Designing a minibinder against a START-like protein

The target is a START-like domain-containing protein from a Bacteroidota bacterium.

Target sequence: MVERVKLDLEFVIKSSPTILFQYLSTPSGLVEWFCDDVNIKGSKSYIFFWDGEENPAELVKKVNGKLVKFKLLNNPAEEYFQFEVTKDELTGDIGLLITDFVDADEVEDMNMIWESQVSDLRHALGLA

Starting binder: QATLSDILRRRRAVKRLVEEAMETFTDDDDIYERVRAQALAEGIDATEDQLRALFRRFVSRERRFQQ

A model of the two together, with the target as the first chain:
């Protein structure tokens, strides 16, 4: 059995926090970097589409301009993924804090995988 | 059964194969044949339908970025 661990990754994103949050929290933004499509049914029921497959999810928490937290319904009940807009108090840099749950032996791989996703996000934002 | 990690891992792997194949080929059929063969050789866990969906997305995306 492989232990599941919480993974927190932070990336500097040279964008306004408002624009960044739109790309983290809306179907039109999310499809530019995170998934293939998103359908919302009601206020909290989401369907993410990856690779021709439906992945039902729940929006567990949303703080406008700050944070979205999602739970994939076919994953373990205590696990989630989360996107949070951050601001460095010293430099003013805007950042993205990503939370995921991964196998303990894949932490290094998942760092690289999330870096690839964030590279796509930067391209969508016109930053690279 | 697939976790977010499994999904993102597959997508990154296929994206790399598409980018590498496009260094050699410009025709979509040639690119797809190279990607499919290499995915099989590397044991990438993707169905034919998944592989075709990923191929279409990443070829289209790569062409936008290579202007």
């Amino acid at each position: 059995m492989v232990e599941r661990v919480k993974l927190d990754l932070e990336f500097v994103i040279k964008s306004s926090p408002t624009i960044l949050f739109q790309y983290l929290s809306t179907p039109s933004g999310l499809v530019e970097w995170f998934c293939d499509d998103v359908n919302i049914k009601g206020s909290k029921s989401y369907i993410f589409f990856w690779d021709g497959e439906e992945n039902p999810a729940e929006l567990v928490k949303k703080v406008n301009g700050k944070l979205v937290k999602f739970k994939l319904l076919n994953n373990p009940a205590e696990e989630y993924f989360q996107f949070e807009v951050t601001k460095d108090e010293l430099t003013g840099d805007i950042g993205l804090l990503i939370t995921d749950f991964v196998d303990a032996d894949e932490v290094e791989d998942m760092n690289m995988i999330w870096e690839s996703q964030v590279s796509d996000l930067r391209h969508a934002l016109g930053l690279a | 059964q697939a976790t977010l990690s499994d999904i993102l891992r597959r997508r990154r792997a296929v994206k790399r194969l598409v980018e590498e194949a496009m260094e050699t080929f410009t025709d979509d059929d040639d690119i797809y044949e190279r990607v499919r063969a290499q995915a099989l050789a590397e044991g990438i866990d993707a169905t034919e339908d998944q592989l075709r969906a990923l191929f279409r997305r990443f070829v289209s995306r790569e062409r936008r970025f290579q202007q």

All structures and binding changes here are computational predictions, not measurements.

1. Problem: Would p.Leu8Gln and p.Arg9Thr, in the binder's first helix, tighten or loosen its grip? Solution: Loosen it, the prediction says. Gln8 keeps leucine's contacts with target Ile113 and Trp114 and hydrogen-bonds to Gln117, but brings a polar group to a greasy surface. Thr9 loses the salt bridges to target Glu106 and Asp109. The starting binder remains the working design.

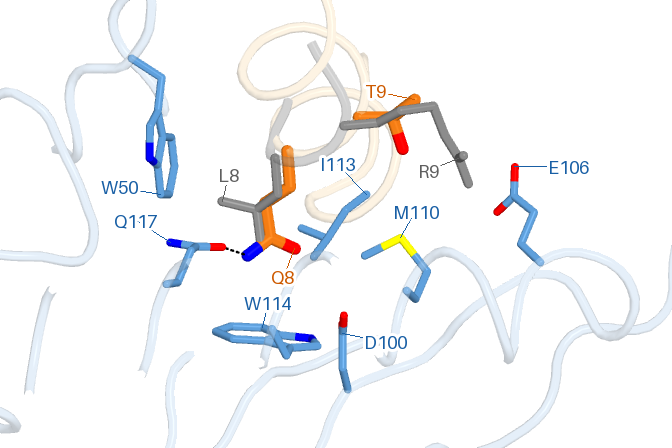
p.Leu8Gln and p.Arg9Thr near target Glu106, Ile113, Trp114 and Gln117, with old side chains gray, new ones orange and target residues blue. Here and below, any dashes link polar atoms that lie close in one sampled model; some don't hold up in repeat predictions, and the text doesn't count them.

2. Problem: Would the first-helix mutations p.Ser5Asn, p.Ile7Lys and p.Arg9His disrupt binding? Solution: Yes, severe disruption is predicted. The variant cannot be placed reliably, so its contacts are unknown. Replacing Ile7's hydrophobic contact with target Trp50 by a charge may hurt, as may removing Arg9.

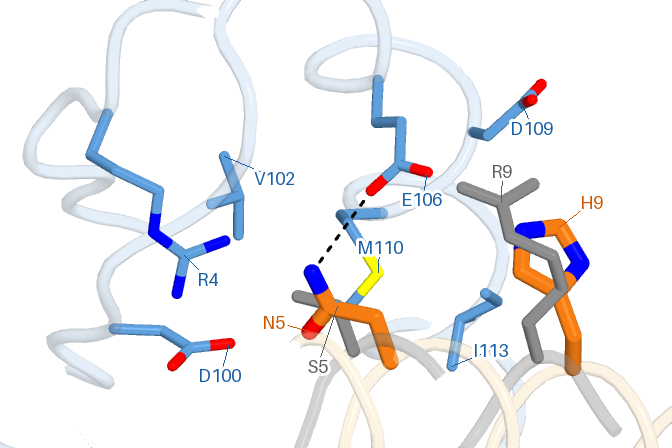
p.Ser5Asn and p.Arg9His near target Glu106, Asp109 and Met110.

3. Problem: Assess whether p.Leu8Asn and p.Arg9Phe, with third-helix p.Arg57Asn, are likely to gain or lose affinity. Solution: A large loss is expected. Short, polar Asn8 hydrogen-bonds to target Gln117 but leaves Trp114. Phe9 lies against the target's Glu106 and Asp109 without matching their charge, and Asn57 gives up the salt bridge to target Asp36.

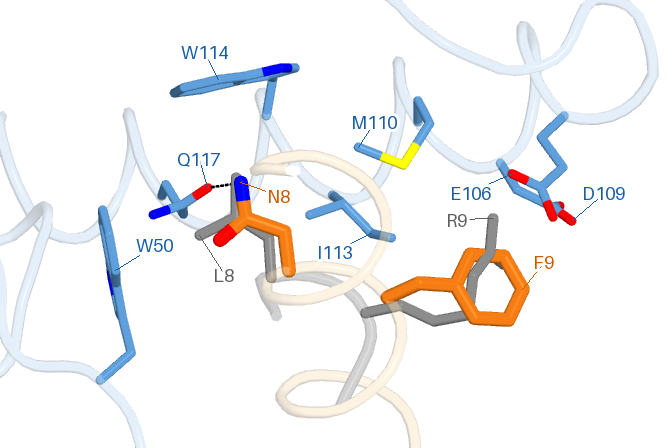
p.Arg9Phe and p.Leu8Asn near target Glu106, Asp109, Trp114 and Gln117.

4. Problem: Does p.Ser5Gln, with third-helix p.Leu54Ile and p.Phe65Tyr, cost us any binding? Solution: No, it gains predicted binding. Where serine touched only target Met110, the longer glutamine also reaches Val102 and hydrogen-bonds to Arg4, Glu106 and the Asp103 backbone. Ile54 and Tyr65 retain contact with target Asp51 and His123, respectively. Gln5 is a plausible contributor, though not isolated. This becomes the working design.

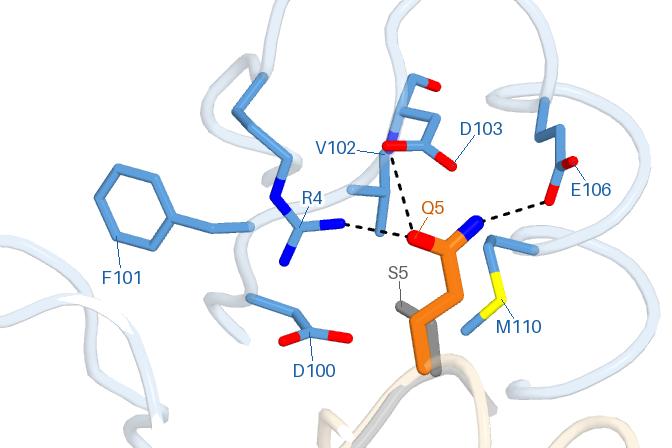
p.Ser5Gln among target Arg4, Val102, Asp103, Glu106 and Met110.

5. Problem: Would p.Leu8Met and p.Tyr65Phe tighten or loosen the grip? Solution: Loosen it greatly, in the model. Met8 keeps target Trp114 and Gln117 and adds Ile113, while Phe65 still meets target His123. Binder Arg12 slips off target Ser116, but the contacts hardly explain so large a drop.

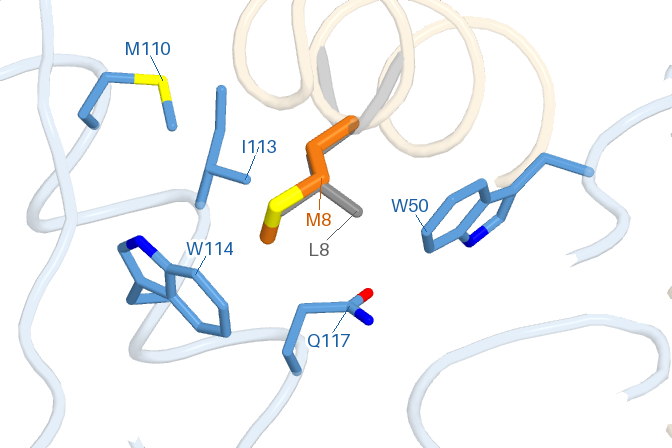
p.Leu8Met beside target Ile113, Trp114 and Gln117.

6. Problem: Would p.Leu4Phe and p.Arg9His, both in the first helix, disrupt binding? Solution: Yes, predicted binding weakens. Phe4 occupies leucine's pocket of target Phe34, Trp50, Leu72, Phe81 and Trp114, adding Asp100 but losing a backbone hydrogen bond to Asn75. Mostly uncharged His9 trades the salt bridge with target Glu106 for a hydrogen bond, probably a poorer match.

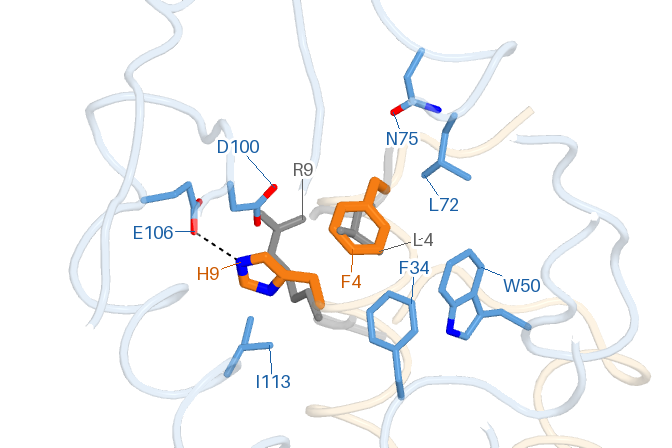
p.Leu4Phe and p.Arg9His near target Phe34, Trp50, Asn75 and Glu106.

7. Problem: Assess whether p.Leu8Tyr with third-helix p.Arg61Tyr is likely to gain or lose affinity. Solution: Likely to lose a great deal. Tyr8 reaches the target's Trp50 and Phe34 backbone but leaves Trp114, and binder Arg10 loses its salt bridge to target Asp51, perhaps through crowding. Tyr61 makes no lasting contact where arginine paired with target Asp120.

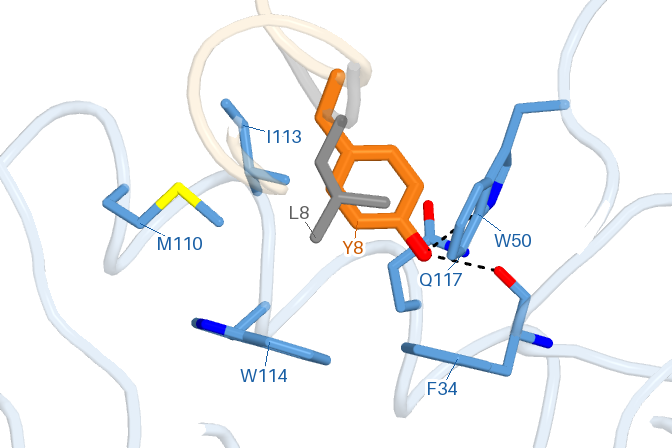
p.Leu8Tyr near target Phe34, Trp50 and Trp114.

8. Problem: Do first-helix p.Arg12Tyr and the loop mutation p.Ile44Val cost us anything? Solution: No, computed binding improves. Tyr12 covers target Met112, Ile113 and Ser116 as arginine did, and a ring may suit this largely nonpolar patch better. Neither residue at 44 holds the target. Binder Lys15 and Tyr65 gain hydrogen bonds to the target's Ser116 backbone and Asp120, respectively. Both mutations join the working design.

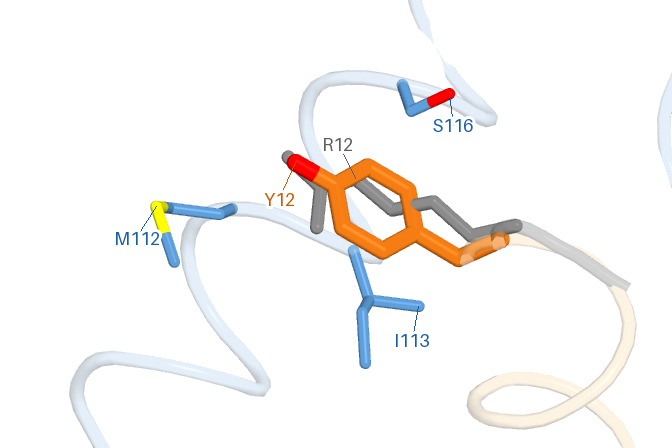
p.Arg12Tyr against target Met112, Ile113 and Ser116.

9. Problem: Would p.Leu4Phe, p.Tyr12His and third-helix p.Phe58Ala tighten or loosen the grip? Solution: Neither, by prediction. Phe4 adds target Asp100 and Trp114 but again loses the Asn75 bond. His12 keeps only target Ile113, and Ala58 drops a glancing contact with target Asp120. Gains and losses may cancel, and the working design stands.

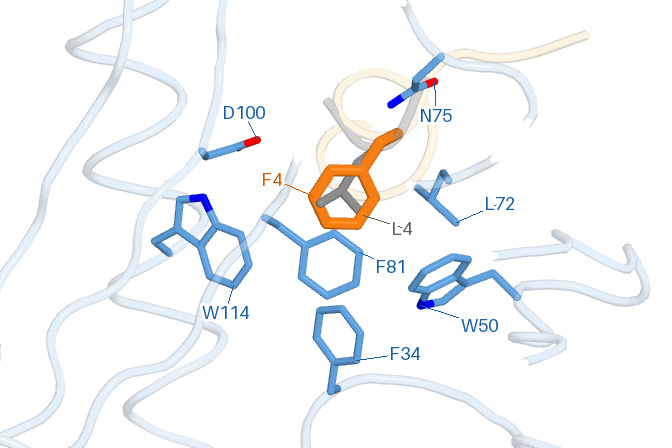
p.Leu4Phe among target Phe34, Trp50, Leu72, Phe81 and Trp114.

10. Problem: Would p.Ala53Ile and p.Arg57Thr, in the third helix, disrupt binding? Solution: No, they enhance predicted binding. Ile53 offers target Asp51 a larger surface than alanine did. Thr57 surrenders the target's Asp36 salt bridge and backbone bonds at Val31 and Cys35. However, binder Arg61 now bonds to that Val31 backbone and binder Arg64 pairs with target Glu32, which may compensate. Both mutations are carried forward.

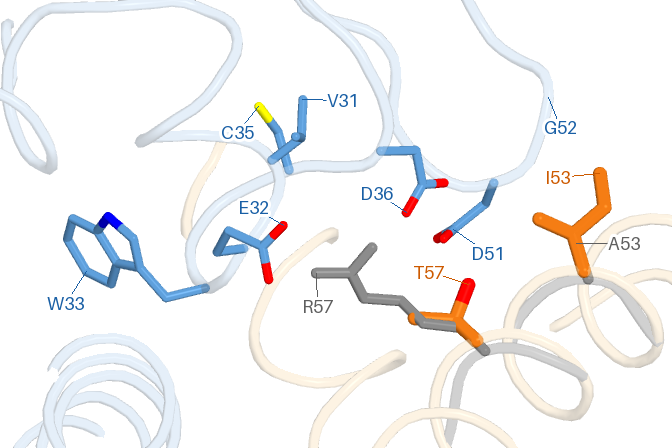
p.Arg57Thr and p.Ala53Ile near target Val31, Glu32, Asp36 and Asp51.

11. Problem: Assess whether first-helix p.Arg10Asp, p.Arg11Leu and p.Lys15Leu are likely to gain or lose affinity. Solution: A steep loss is predicted, with no dependable binding mode. The original side chains formed salt bridges to target Asp36, Asp51 and Asp120. Leucine cannot replace these, and Asp10 would presumably repel target Asp51.

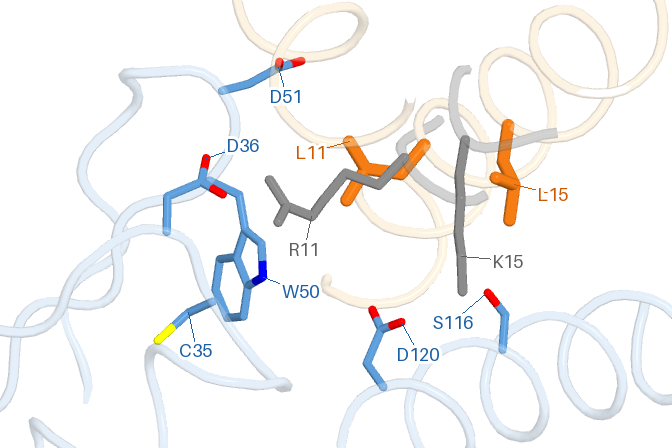
p.Arg11Leu and p.Lys15Leu near target Asp36, Asp51 and Asp120.

12. Problem: Do p.Leu8Glu, p.Arg9Ala and p.Ile54Val cost us any binding? Solution: Yes, much predicted binding is lost, and the variant's placement is uncertain. Glu8 would put a charge where leucine met target Trp114, and Ala9 cannot pair with target Glu106. Val54 shortens a side chain resting on target Asp51.

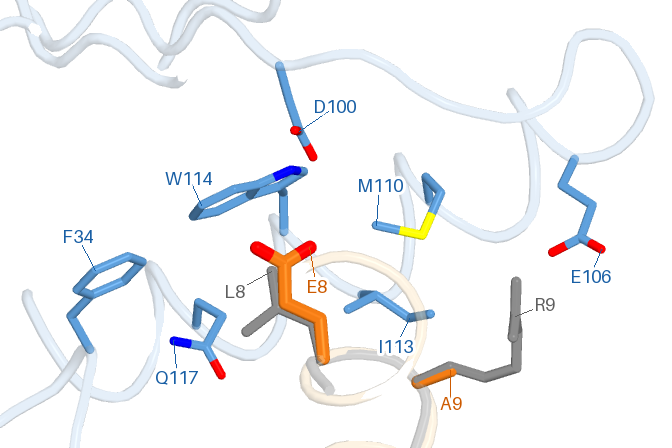
p.Leu8Glu and p.Arg9Ala, overlaid on the working design's pose, near target Glu106 and Trp114.

13. Problem: Would p.Leu8Trp and p.Arg11Leu tighten or loosen the grip? Solution: Loosen it sharply, the model suggests. Trp8 spreads from target Trp114 onto Phe34, Met110, Ile113 and Gln117. Leu11 keeps target Trp50 but loses the Asp36 and Asp51 salt bridges. Either the added bulk or the missing charge could be responsible.

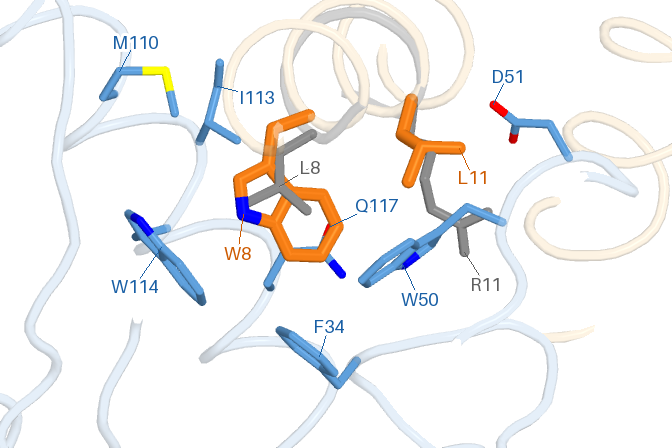
p.Leu8Trp and p.Arg11Leu near target Phe34, Trp50, Asp51 and Trp114.

14. Problem: Would p.Gln5Asn, p.Ile7Met and p.Arg11Lys disrupt binding? Solution: Yes, modelled binding declines. Shorter Asn5 loses glutamine's hydrogen bonds, retaining only target Met110. Met7 keeps target Trp50 and adds Asn55. Lys11 bonds to the target's Phe34 backbone instead of bridging Asp36 and Asp51, so charge alone may not suffice here.

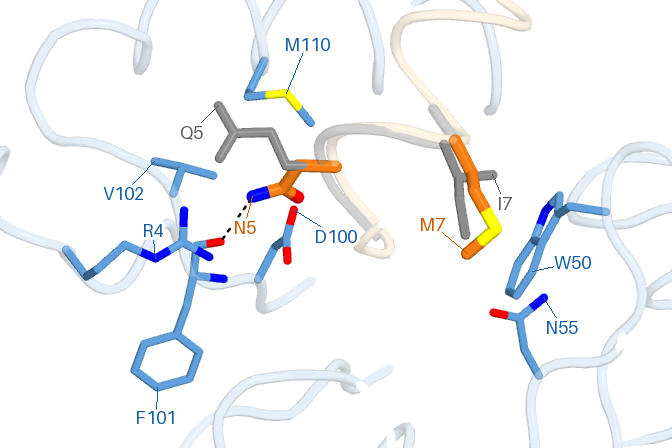
p.Gln5Asn and p.Ile7Met near target Trp50, Asn55 and Met110.

15. Problem: Assess whether p.Gln5Glu with p.Thr57Val is likely to gain or lose affinity. Solution: Likely neither; predicted affinity holds. Glu5 exchanges glutamine's hydrogen bonds for a salt bridge to target Arg4, perhaps offset by repulsion from nearby Asp100. Val57, like threonine, only grazes target Asp36. Neither mutation is kept.

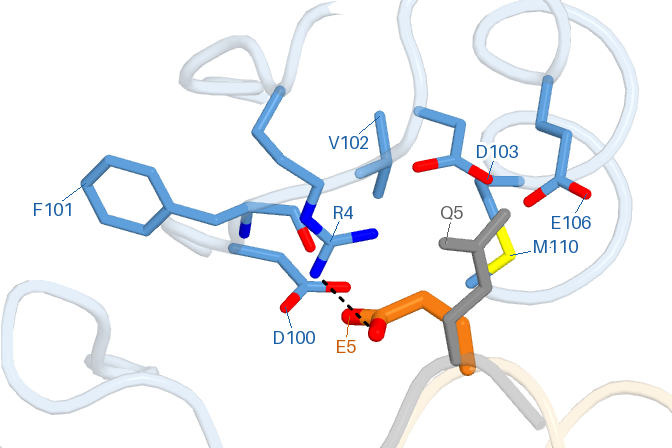
p.Gln5Glu near target Arg4, Asp100 and Met110.

16. Problem: Do p.Arg9Lys and p.Ile54Val cost us anything? Solution: No cost; computed binding holds. Lys9 preserves the salt bridge to target Glu106 and the Ile113 contact, adding Met110, while Val54 still touches target Asp51. Both appear tolerated, but the working design is unchanged.

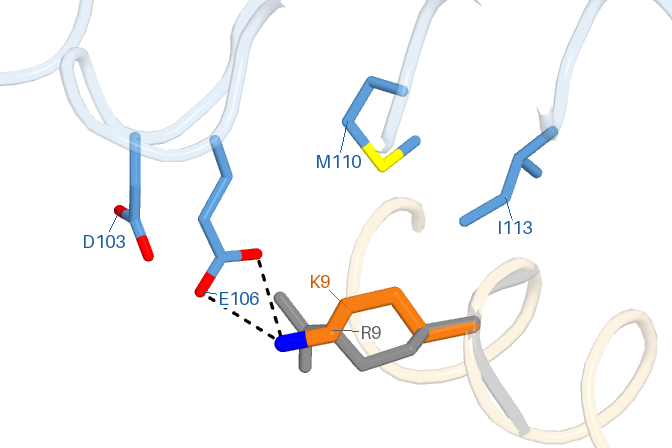
p.Arg9Lys near target Glu106, Met110 and Ile113.

The best design overall is variant 10, predicted to bind far better than the start. It carries p.Ser5Gln, p.Arg12Tyr, p.Ile44Val, p.Ala53Ile, p.Leu54Ile, p.Arg57Thr and p.Phe65Tyr.

Final binder: QATLQDILRRRYAVKRLVEEAMETFTDDDDIYERVRAQALAEGVDATEDQLRIIFRTFVSRERRYQQ

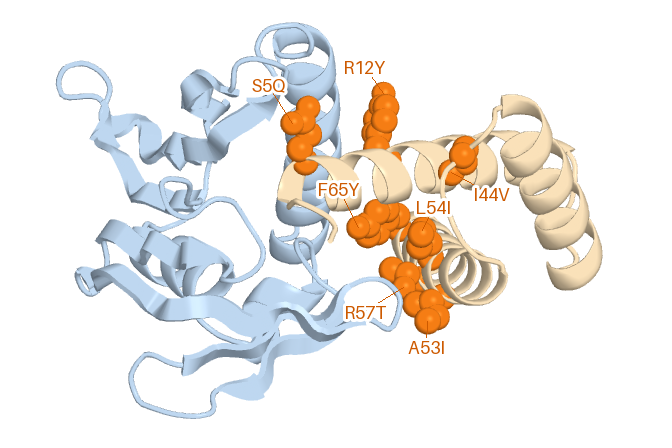
The final complex, target pale blue and binder pale orange, with changed side chains as orange spheres.

What does this target want? With the caution that every mutation came in combination, the predictions favor a hydrophobic first-helix face: Leu4 in the target's aromatic pocket, Ile7 on Trp50, Leu8 on Trp114 and Tyr12 on Ile113. Around it they favor a long polar residue at binder position 5, arginine or lysine at 9 for target Glu106, arginines at 10 and 11 for target Asp51 and Asp36, and Lys15 for target Asp120.

In the third helix, they favor aliphatic residues at 53 and 54 against target Asp51, Arg61 and Tyr65 near target Asp120, and Arg64 for target Glu32; position 57 can be small. They disfavor removing the first helix's positive charges or replacing its Leu8 or Arg11, since every variant that did so fared worse.